Designing a Nanobody Against a Bacterial Sulfur Carrier

The target is the bacterial molybdopterin synthase sulfur carrier subunit: MKIKVKLYTTLEKYAKGKVLENNTIILHKDTTLQGLSHYLNIPNDNGIVFLVNDSLKDKEFGLHEGDEVKIFSFIAGG

The starting nanobody, numbered sequentially, is: QVQLQESGGGLVQAGGSLRLSCAASGSISSNALMGWYRQAPGKQREFVAISRGERTNYAGSVKGRFTISRDNAKNTVYLQMNSLEPEDTAVYYCNVNGEGRPYWGQGTQVTVSA

Co-folded model of the target and the binder:
Amino acid sequence: MKIKVKLYTTLEKYAKGKVLENNTIILHKDTTLQGLSHYLNIPNDNGIVFLVNDSLKDKEFGLHEGDEVKIFSFIAGG
Amino acid sequence: QVQLQESGGGLVQAGGSLRLSCAASGSISSNALMGWYRQAPGKQREFVAISRGERTNYAGSVKGRFTISRDNAKNTVYLQMNSLEPEDTAVYYCNVNGEGRPYWGQGTQVTVSA
């Protein structure tokens, strides 16, 4: 499953070594936003916000082929 | 349905300030994700600022110069833009996300002259 991921704020560092060119990640089918966070080693429950195709989604949301995921953090220093 | 209307754009010289407003036609949840984005001609829309509750965050290029805020009584979101630079020239869009779908305004033009 191919998805696009953009990381914002202090999260930009977590893309290193895990994101292909064109901001693409290959994931197992049925991967959730929580699963994506684990793959990226993003700390859990630190004020993380997910947008999937510009819609706000909870961490339990299941991703589909071609989804564009934007991830933001509100945690200072995180 | 929520409709968003931006205002407060215009022409300003570098170093100047503008305050953008985004008025919503309906009630917005206090926990809604509110944001400002911008798009310069021939460029992709880029993130500027987001707010949820009392928390805010900004793109690195505007941090320290721009401030997002909201007035829940008026269903309005603001972007205070200080120390403007020509590179800040763009159409600015507000966005509200919180009821499972995004809402976008039509945009307001900001032009910063050298």
């Amino acid at each position: 499953m191919k998805i696009k991921v953009k990381l914002y704020t202090t999260l930009e560092k977590y893309a290193k070594g895990k994101v292909l060119e064109n901001n693409t990640i290959i994931l197992h089918k049925d991967t959730t936003l929580q699963g994506l966070s684990h793959y990226l080693n993003i700390p859990n429950d630190n004020g993380i916000v997910f947008l999937v195709n510009d819609s706000l989604k909870d961490k339990e949301f299941g991703l589909h082929e071609g989804d564009e995921v934007k991830i933001f953090s509100f945690i200072a220093g995180g | 349905q929520v409709q968003l209307q931006e205002s407060g754009g215009g022409l300003v010289q570098a170093g100047g300030s503008l305050r953008l407003s985004c008025a919503a036609s309906g009630s917005i949840s206090s926990n809604a994700l509110m944001g400002w984005y911008r798009q310069a001609p021939g460029k992709q829309r880029e993130f500027v600022a987001i707010s949820r509750g009392e928390r805010t965050n900004y793109a690195g290029s505007v941090k320290g110069r721009f401030t997002i805020s909201r007035d829940n009584a008026k269903n309005t979101v603001y972007l205070q833009m200080n120390s403007l630079e020509p590179e800040d020239t763009a159409v600015y869009y507000c966005n509200v996300n919180g009821e499972g779908r995004p809402y976008w305004g039509q945009g307001t033009q900001v032009t910063v002259s050298a």

All structures and outcomes here are computed, not measured.

Problem 1. In the starting binder, the first reference, N57 touches target T9 and F74 and hydrogen-bonds to target S73's backbone; E54 and E99 lack steady contacts. Is predicted binding stronger or weaker with E54→G/N57→A/E99→Y?

Solution. Stronger, so this becomes the reference. G54 remains free and A57 keeps only target F74. Y99 lies against target L56, K57 and D58, hydrogen-bonding to the last. That added contact may outweigh the lost bond, though no mutation is tested alone.

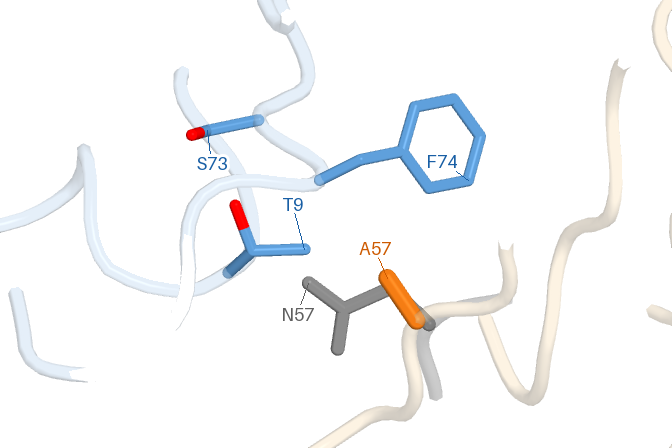
N57→A near target T9, S73 and F74, with the old side chain gray, the new orange and target residues blue. Throughout, dashed lines are the polar contacts of just the one model drawn; only those that persist from model to model count as bonds in the text.

Problem 2. Binder L33 touches target L51, while R55 and, faintly, S51 meet target F74. Is L33→F/S51→T/R55→I a good or bad idea for binding?

Solution. A bad idea; predicted binding drops. F33 reaches target V49, L56 and F74, I55 keeps target F74, and T51 has no steady partner. The binder shifts, gaining contacts with target D54 and K70, but its I50 and A57 leave target F74. The bulkier ring may be displacing them.

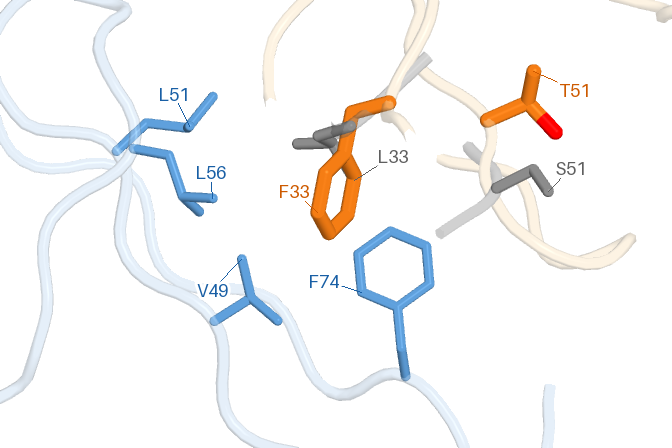
L33→F/S51→T near target V49, L51, L56 and F74.

Problem 3. Binder L33 touches target L51, Y99 target L56 through D58, and P102 target D54. Does L33→R/Y99→W/P102→T give the target a stronger partner?

Solution. No, a far weaker one is predicted, with no reliable placement. That leaves no new contacts to read, so explanations for such steps are tentative. Arginine may bring an unwelcome charge to a hydrophobic patch.

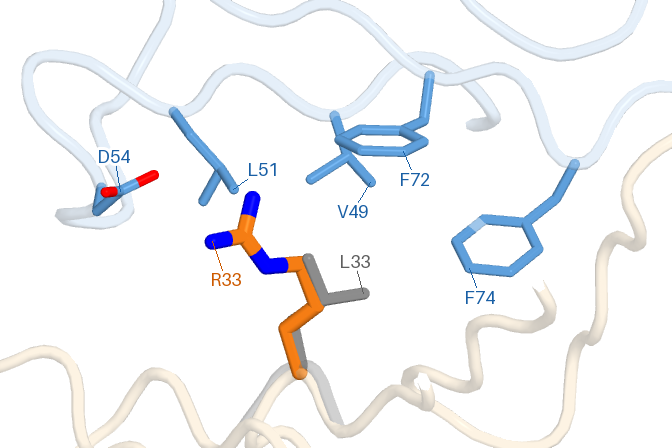
L33→R, overlaid on the reference pose, near target V49, L51, D54, F72 and F74.

Problem 4. Binder I50 touches target F72 and F74, R55 and (faintly) T56 meet target F74, and P102 meets target D54. Stronger or weaker with I50→Y/R55→V/T56→H/P102→N?

Solution. Stronger in the model, and this step supplies the new reference. Y50 spans target L51, F72 and F74, V55 keeps target F74, and H56 grazes target T9. N102 hydrogen-bonds to target S55 and the D54 backbone. As the binder shifts, its Y37 bonds to target D54 and its A57 reaches target F72. Fuller hydrophobic coverage and polar bonds alongside it plausibly both help.

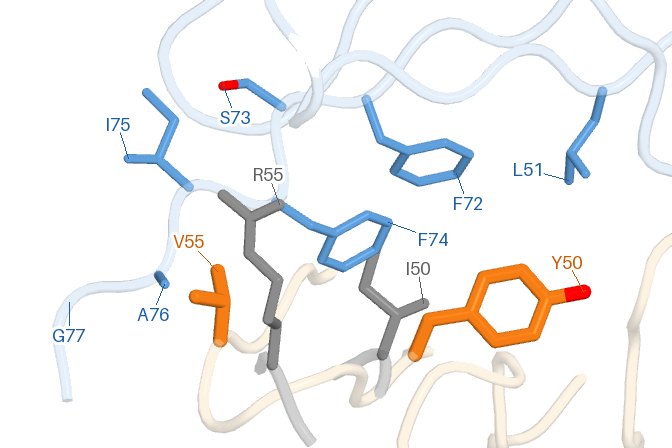
I50→Y/R55→V near target L51 and F72 through G77.

Problem 5. Binder R52 touches target F74, A57 target F72 and F74, and Y58 grazes target Y8. R52→L/A57→Y/Y58→L: good idea or bad?

Solution. Bad; predicted affinity falls sharply and the pose is uncertain. Tyrosine may not fit alanine's space, and leucine cannot offer an aromatic ring the positive charge that arginine can.

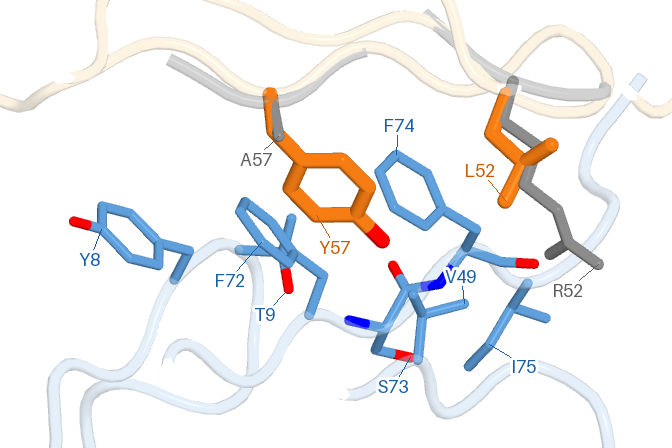
A57→Y/R52→L, overlaid on the reference pose, near target Y8, T9, V49 and F72 through I75.

Problem 6. Binder R52 meets target F74, G98 grazes target L56, and Y99 touches target L56 and K57. Would R52→V/G98→W/Y99→I make a stronger partner?

Solution. No, a much weaker one by prediction, without a dependable pose. Valine lacks arginine's reach, while tryptophan may crowd a loop that relies on glycine's flexibility.

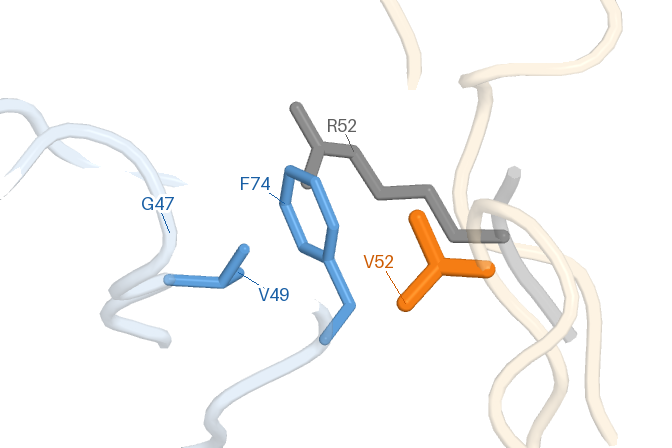
R52→V near target G47, V49 and F74.

Problem 7. Binder L33, Y50 and A57 together cover target L51, L56, F72 and F74; A59 brushes target Y8. Which word fits binding after L33→D/Y50→F/A57→S/A59→D, stronger or weaker?

Solution. Far weaker, the model says, and it settles on no arrangement. Burying aspartate among hydrophobic side chains is probably costly, so this says little about Y50's hydroxyl.

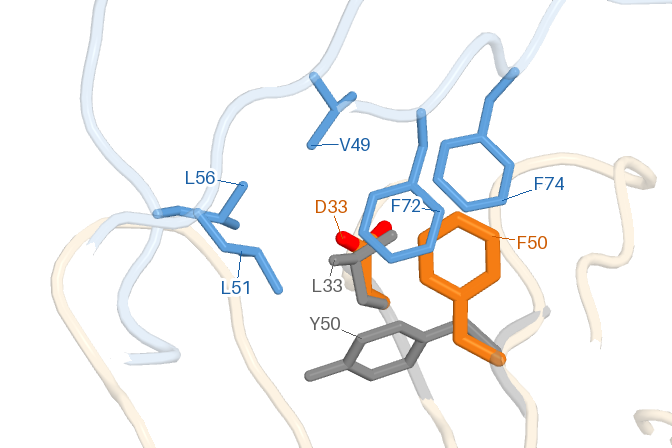
L33→D/Y50→F, overlaid on the reference pose, near target V49, L51, L56, F72 and F74.

Problem 8. Binder Y50, R52 and A57 all touch target F74, and G98 brushes target L56. Is Y50→G/R52→L/A57→G/G98→S good or bad for binding?

Solution. Bad; expected binding drops steeply, with no trustworthy pose. The two new glycines probably strip away much of the surface that cradles target F74.

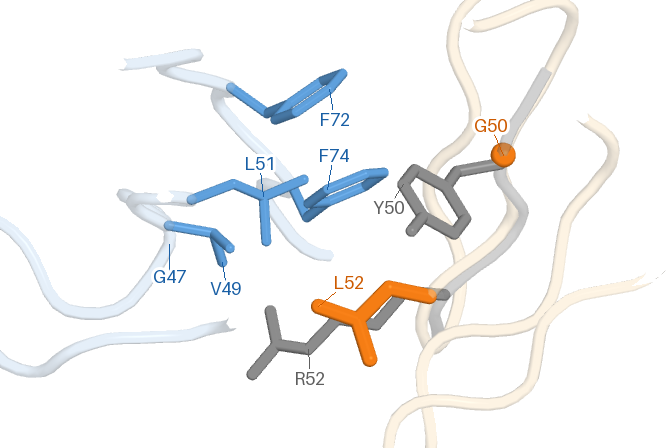
R52→L/Y50→G, overlaid on the reference pose, near target G47, V49, L51, F72 and F74.

Problem 9. Binder Y50 covers target L51, F72 and F74, V55 meets target F74, and Y99 target L56 and K57. Does Y50→P/V55→T/Y99→F yield a stronger partner?

Solution. No, a far weaker one is computed, and its placement is unresolved. Proline removes an aromatic ring and may distort the binder's strand, masking any effect of the milder mutations.

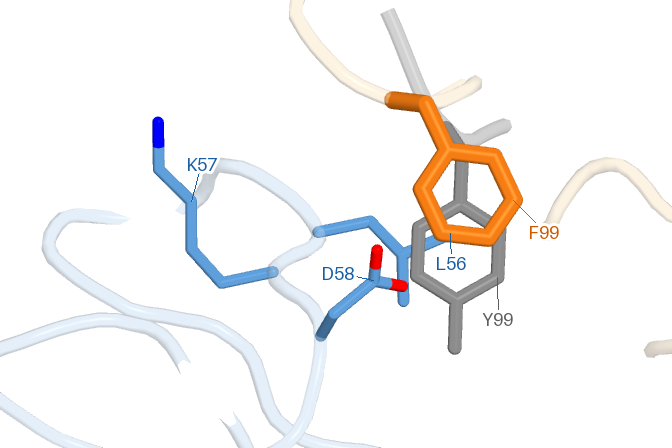
Y99→F near target L56, K57 and D58.

Problem 10. Binder A57 sits against target F72 and F74, G98 skims target L56, and Y99 meets target L56 and K57. Stronger or weaker with A57→L/G98→I/Y99→S?

Solution. Much weaker in prediction, with no clear docking position. The mutations may add bulk where space is short while removing a useful ring.

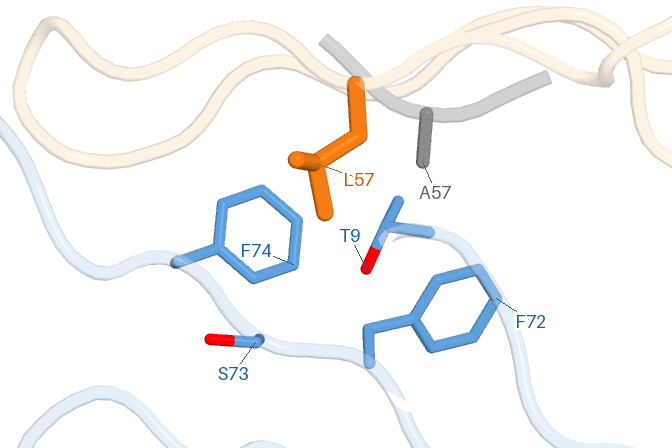
A57→L near target T9, F72, S73 and F74.

Problem 11. Binder Y50 covers target L51, F72 and F74. N97 and N102 hydrogen-bond to target D54's backbone, and N102 also to target S55. Y50→H/N97→P/N102→G: good idea or bad?

Solution. Bad; modelled affinity plunges and no firm pose emerges. Neither proline nor glycine offers side-chain hydrogen bonds, and histidine may be too polar for this patch.

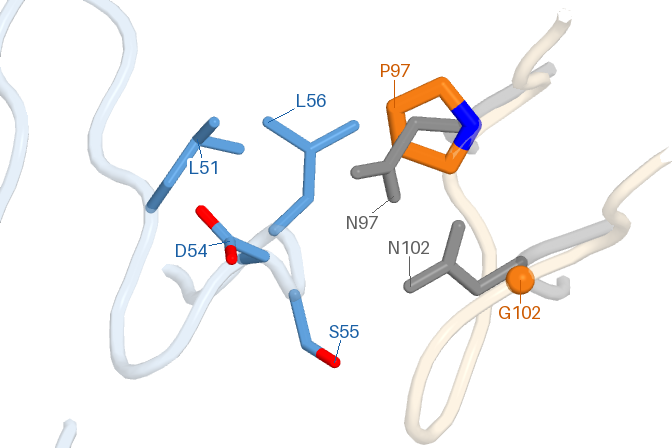
N97→P/N102→G, overlaid on the reference pose, near target L51, D54, S55 and L56.

Problem 12. Binder Y58 and A59 graze target Y8, while N97 and N102 bond to target D54's backbone. Is Y58→N/A59→S/N97→V/N102→M a stronger partner?

Solution. No, it is predicted to be far weaker and cannot be placed reliably. Again both asparagines go, so losing every bond they make may matter, without either being proved essential.

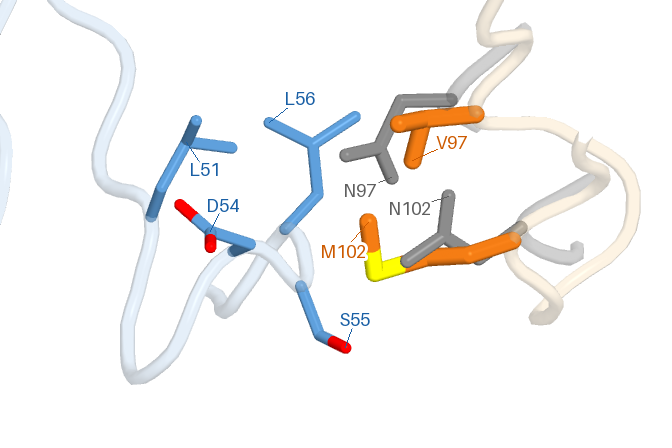
N97→V/N102→M, overlaid on the reference pose, near target L51, D54, S55 and L56.

Problem 13. Binder Y50 and R52 share target F74, and N97 meets target D54 and L56. Is binding stronger or weaker after Y50→N/R52→V/N97→Y?

Solution. Far weaker by computation, with the pose in doubt. Shorter side chains may uncover target F74, while tyrosine may overfill position 97.

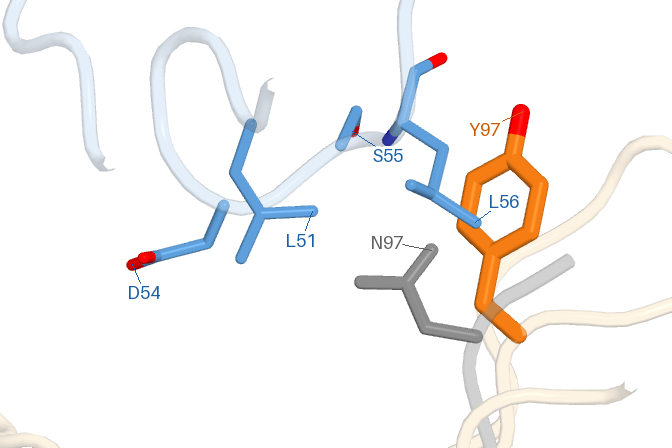
N97→Y, overlaid on the reference pose, near target L51, D54, S55 and L56.

Problem 14. Binder N31 has no steady partner, R52 touches target F74, Y99 target L56 and K57, and N102 bonds to target D54 and S55. Is N31→S/R52→Q/Y99→E/N102→P a good or bad idea?

Solution. A bad one; predicted binding falls a long way, leaving no credible pose. Positions 99 and 102 revert to their starting residues, probably surrendering their added contacts, and R52's charge disappears too.

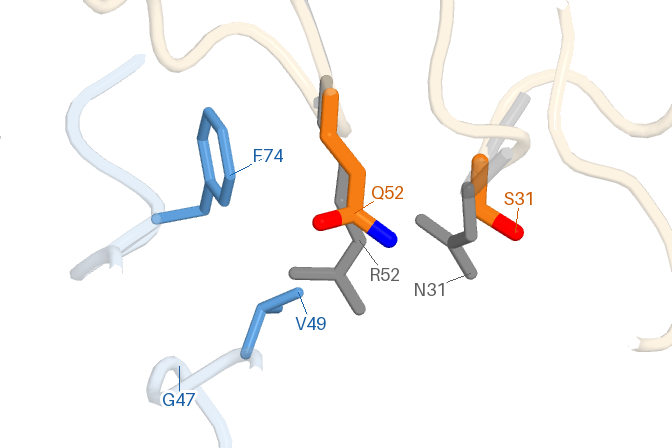
R52→Q/N31→S near target G47, V49 and F74.

Problem 15. Binder L33 touches target L56 and F74, V55 target F74, and G98 skims target L56. Does L33→N/V55→F/G98→V give a stronger partner?

Solution. No, a much weaker one is expected, and its position is unclear. Asparagine may be too polar at 33, or valine too bulky at 98.

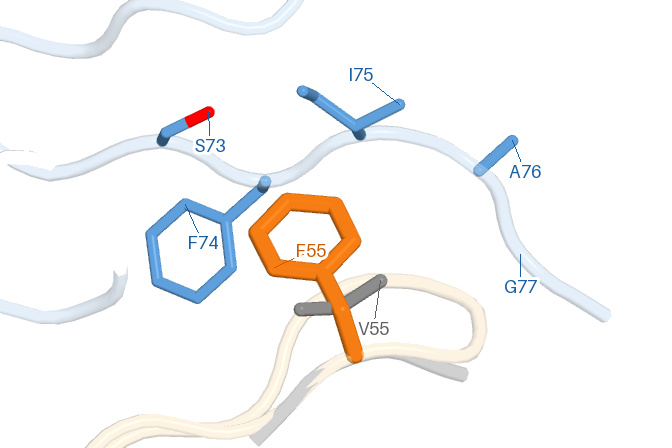
V55→F, overlaid on the reference pose, near target S73 through G77.

Problem 16. Binder V55 touches target F74, N97 bonds to target D54's backbone and touches target L56, and R101 lacks steady contacts. Stronger or weaker with V55→R/N97→A/R101→L?

Solution. Stronger in the model, making this the reference. R55 reaches target F74 and I75, A97 meets target L51, and L101 grazes target D54 and S55. The binder shifts: H56 hydrogen-bonds to the backbone of target I75 and G77, and L33 gains target V49, while Y37 leaves target D54 and A57 leaves target F72. The new hold on the target's tail may more than repay the lost bonds.

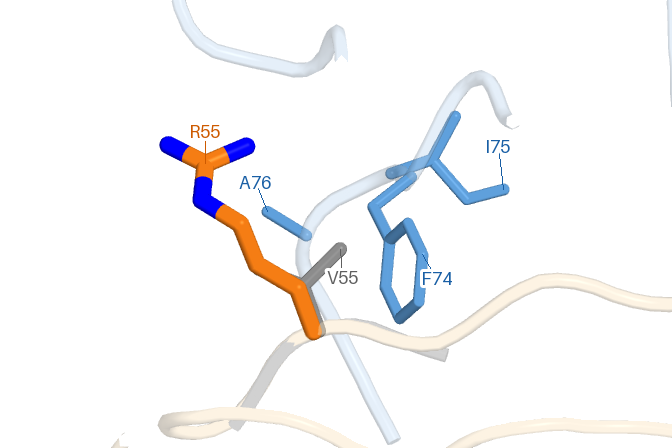
V55→R, with the old binder overlaid on the new pose, near target F74, I75 and A76.

The best design combines steps 1, 4 and 16. It is predicted to bind far better than the start, with a moderately confident interface: QVQLQESGGGLVQAGGSLRLSCAASGSISSNALMGWYRQAPGKQREFVAYSRGGRHAYAGSVKGRFTISRDNAKNTVYLQMNSLEPEDTAVYYCNVAGYGLNYWGQGTQVTVSA

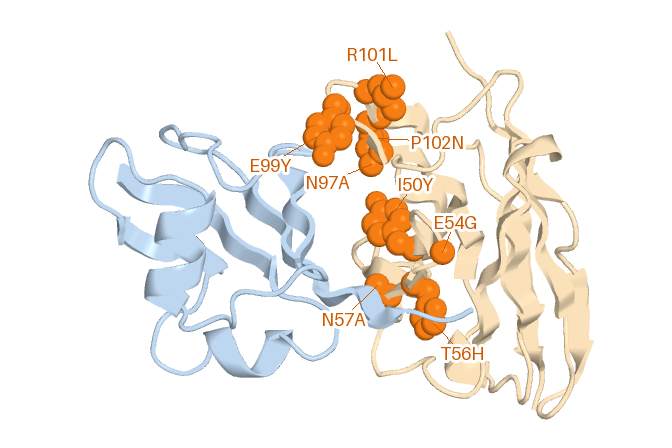
The final complex, target pale blue and binder pale orange, with side chains that differ from the start as orange spheres.

The predictions favor covering the target's hydrophobic patch of V49, L51, L56, F72 and F74. On the binder, that means leucine at 33, aromatics at 47 and 50, long arginines at 52 and 55, and small alanines at 57 and 97. Around the patch they favor hydrogen bonds: binder H56 to the backbone of target I75 and G77, G98 to target L56's backbone, Y99 to target D58, and N102 to target D54's backbone.

They disfavor polar or charged residues at binder 33, bulk at 57 and 97, and replacing Y50, R52, G98 or Y99. Because mutations always came in groups, these are patterns across steps rather than verdicts on single residues.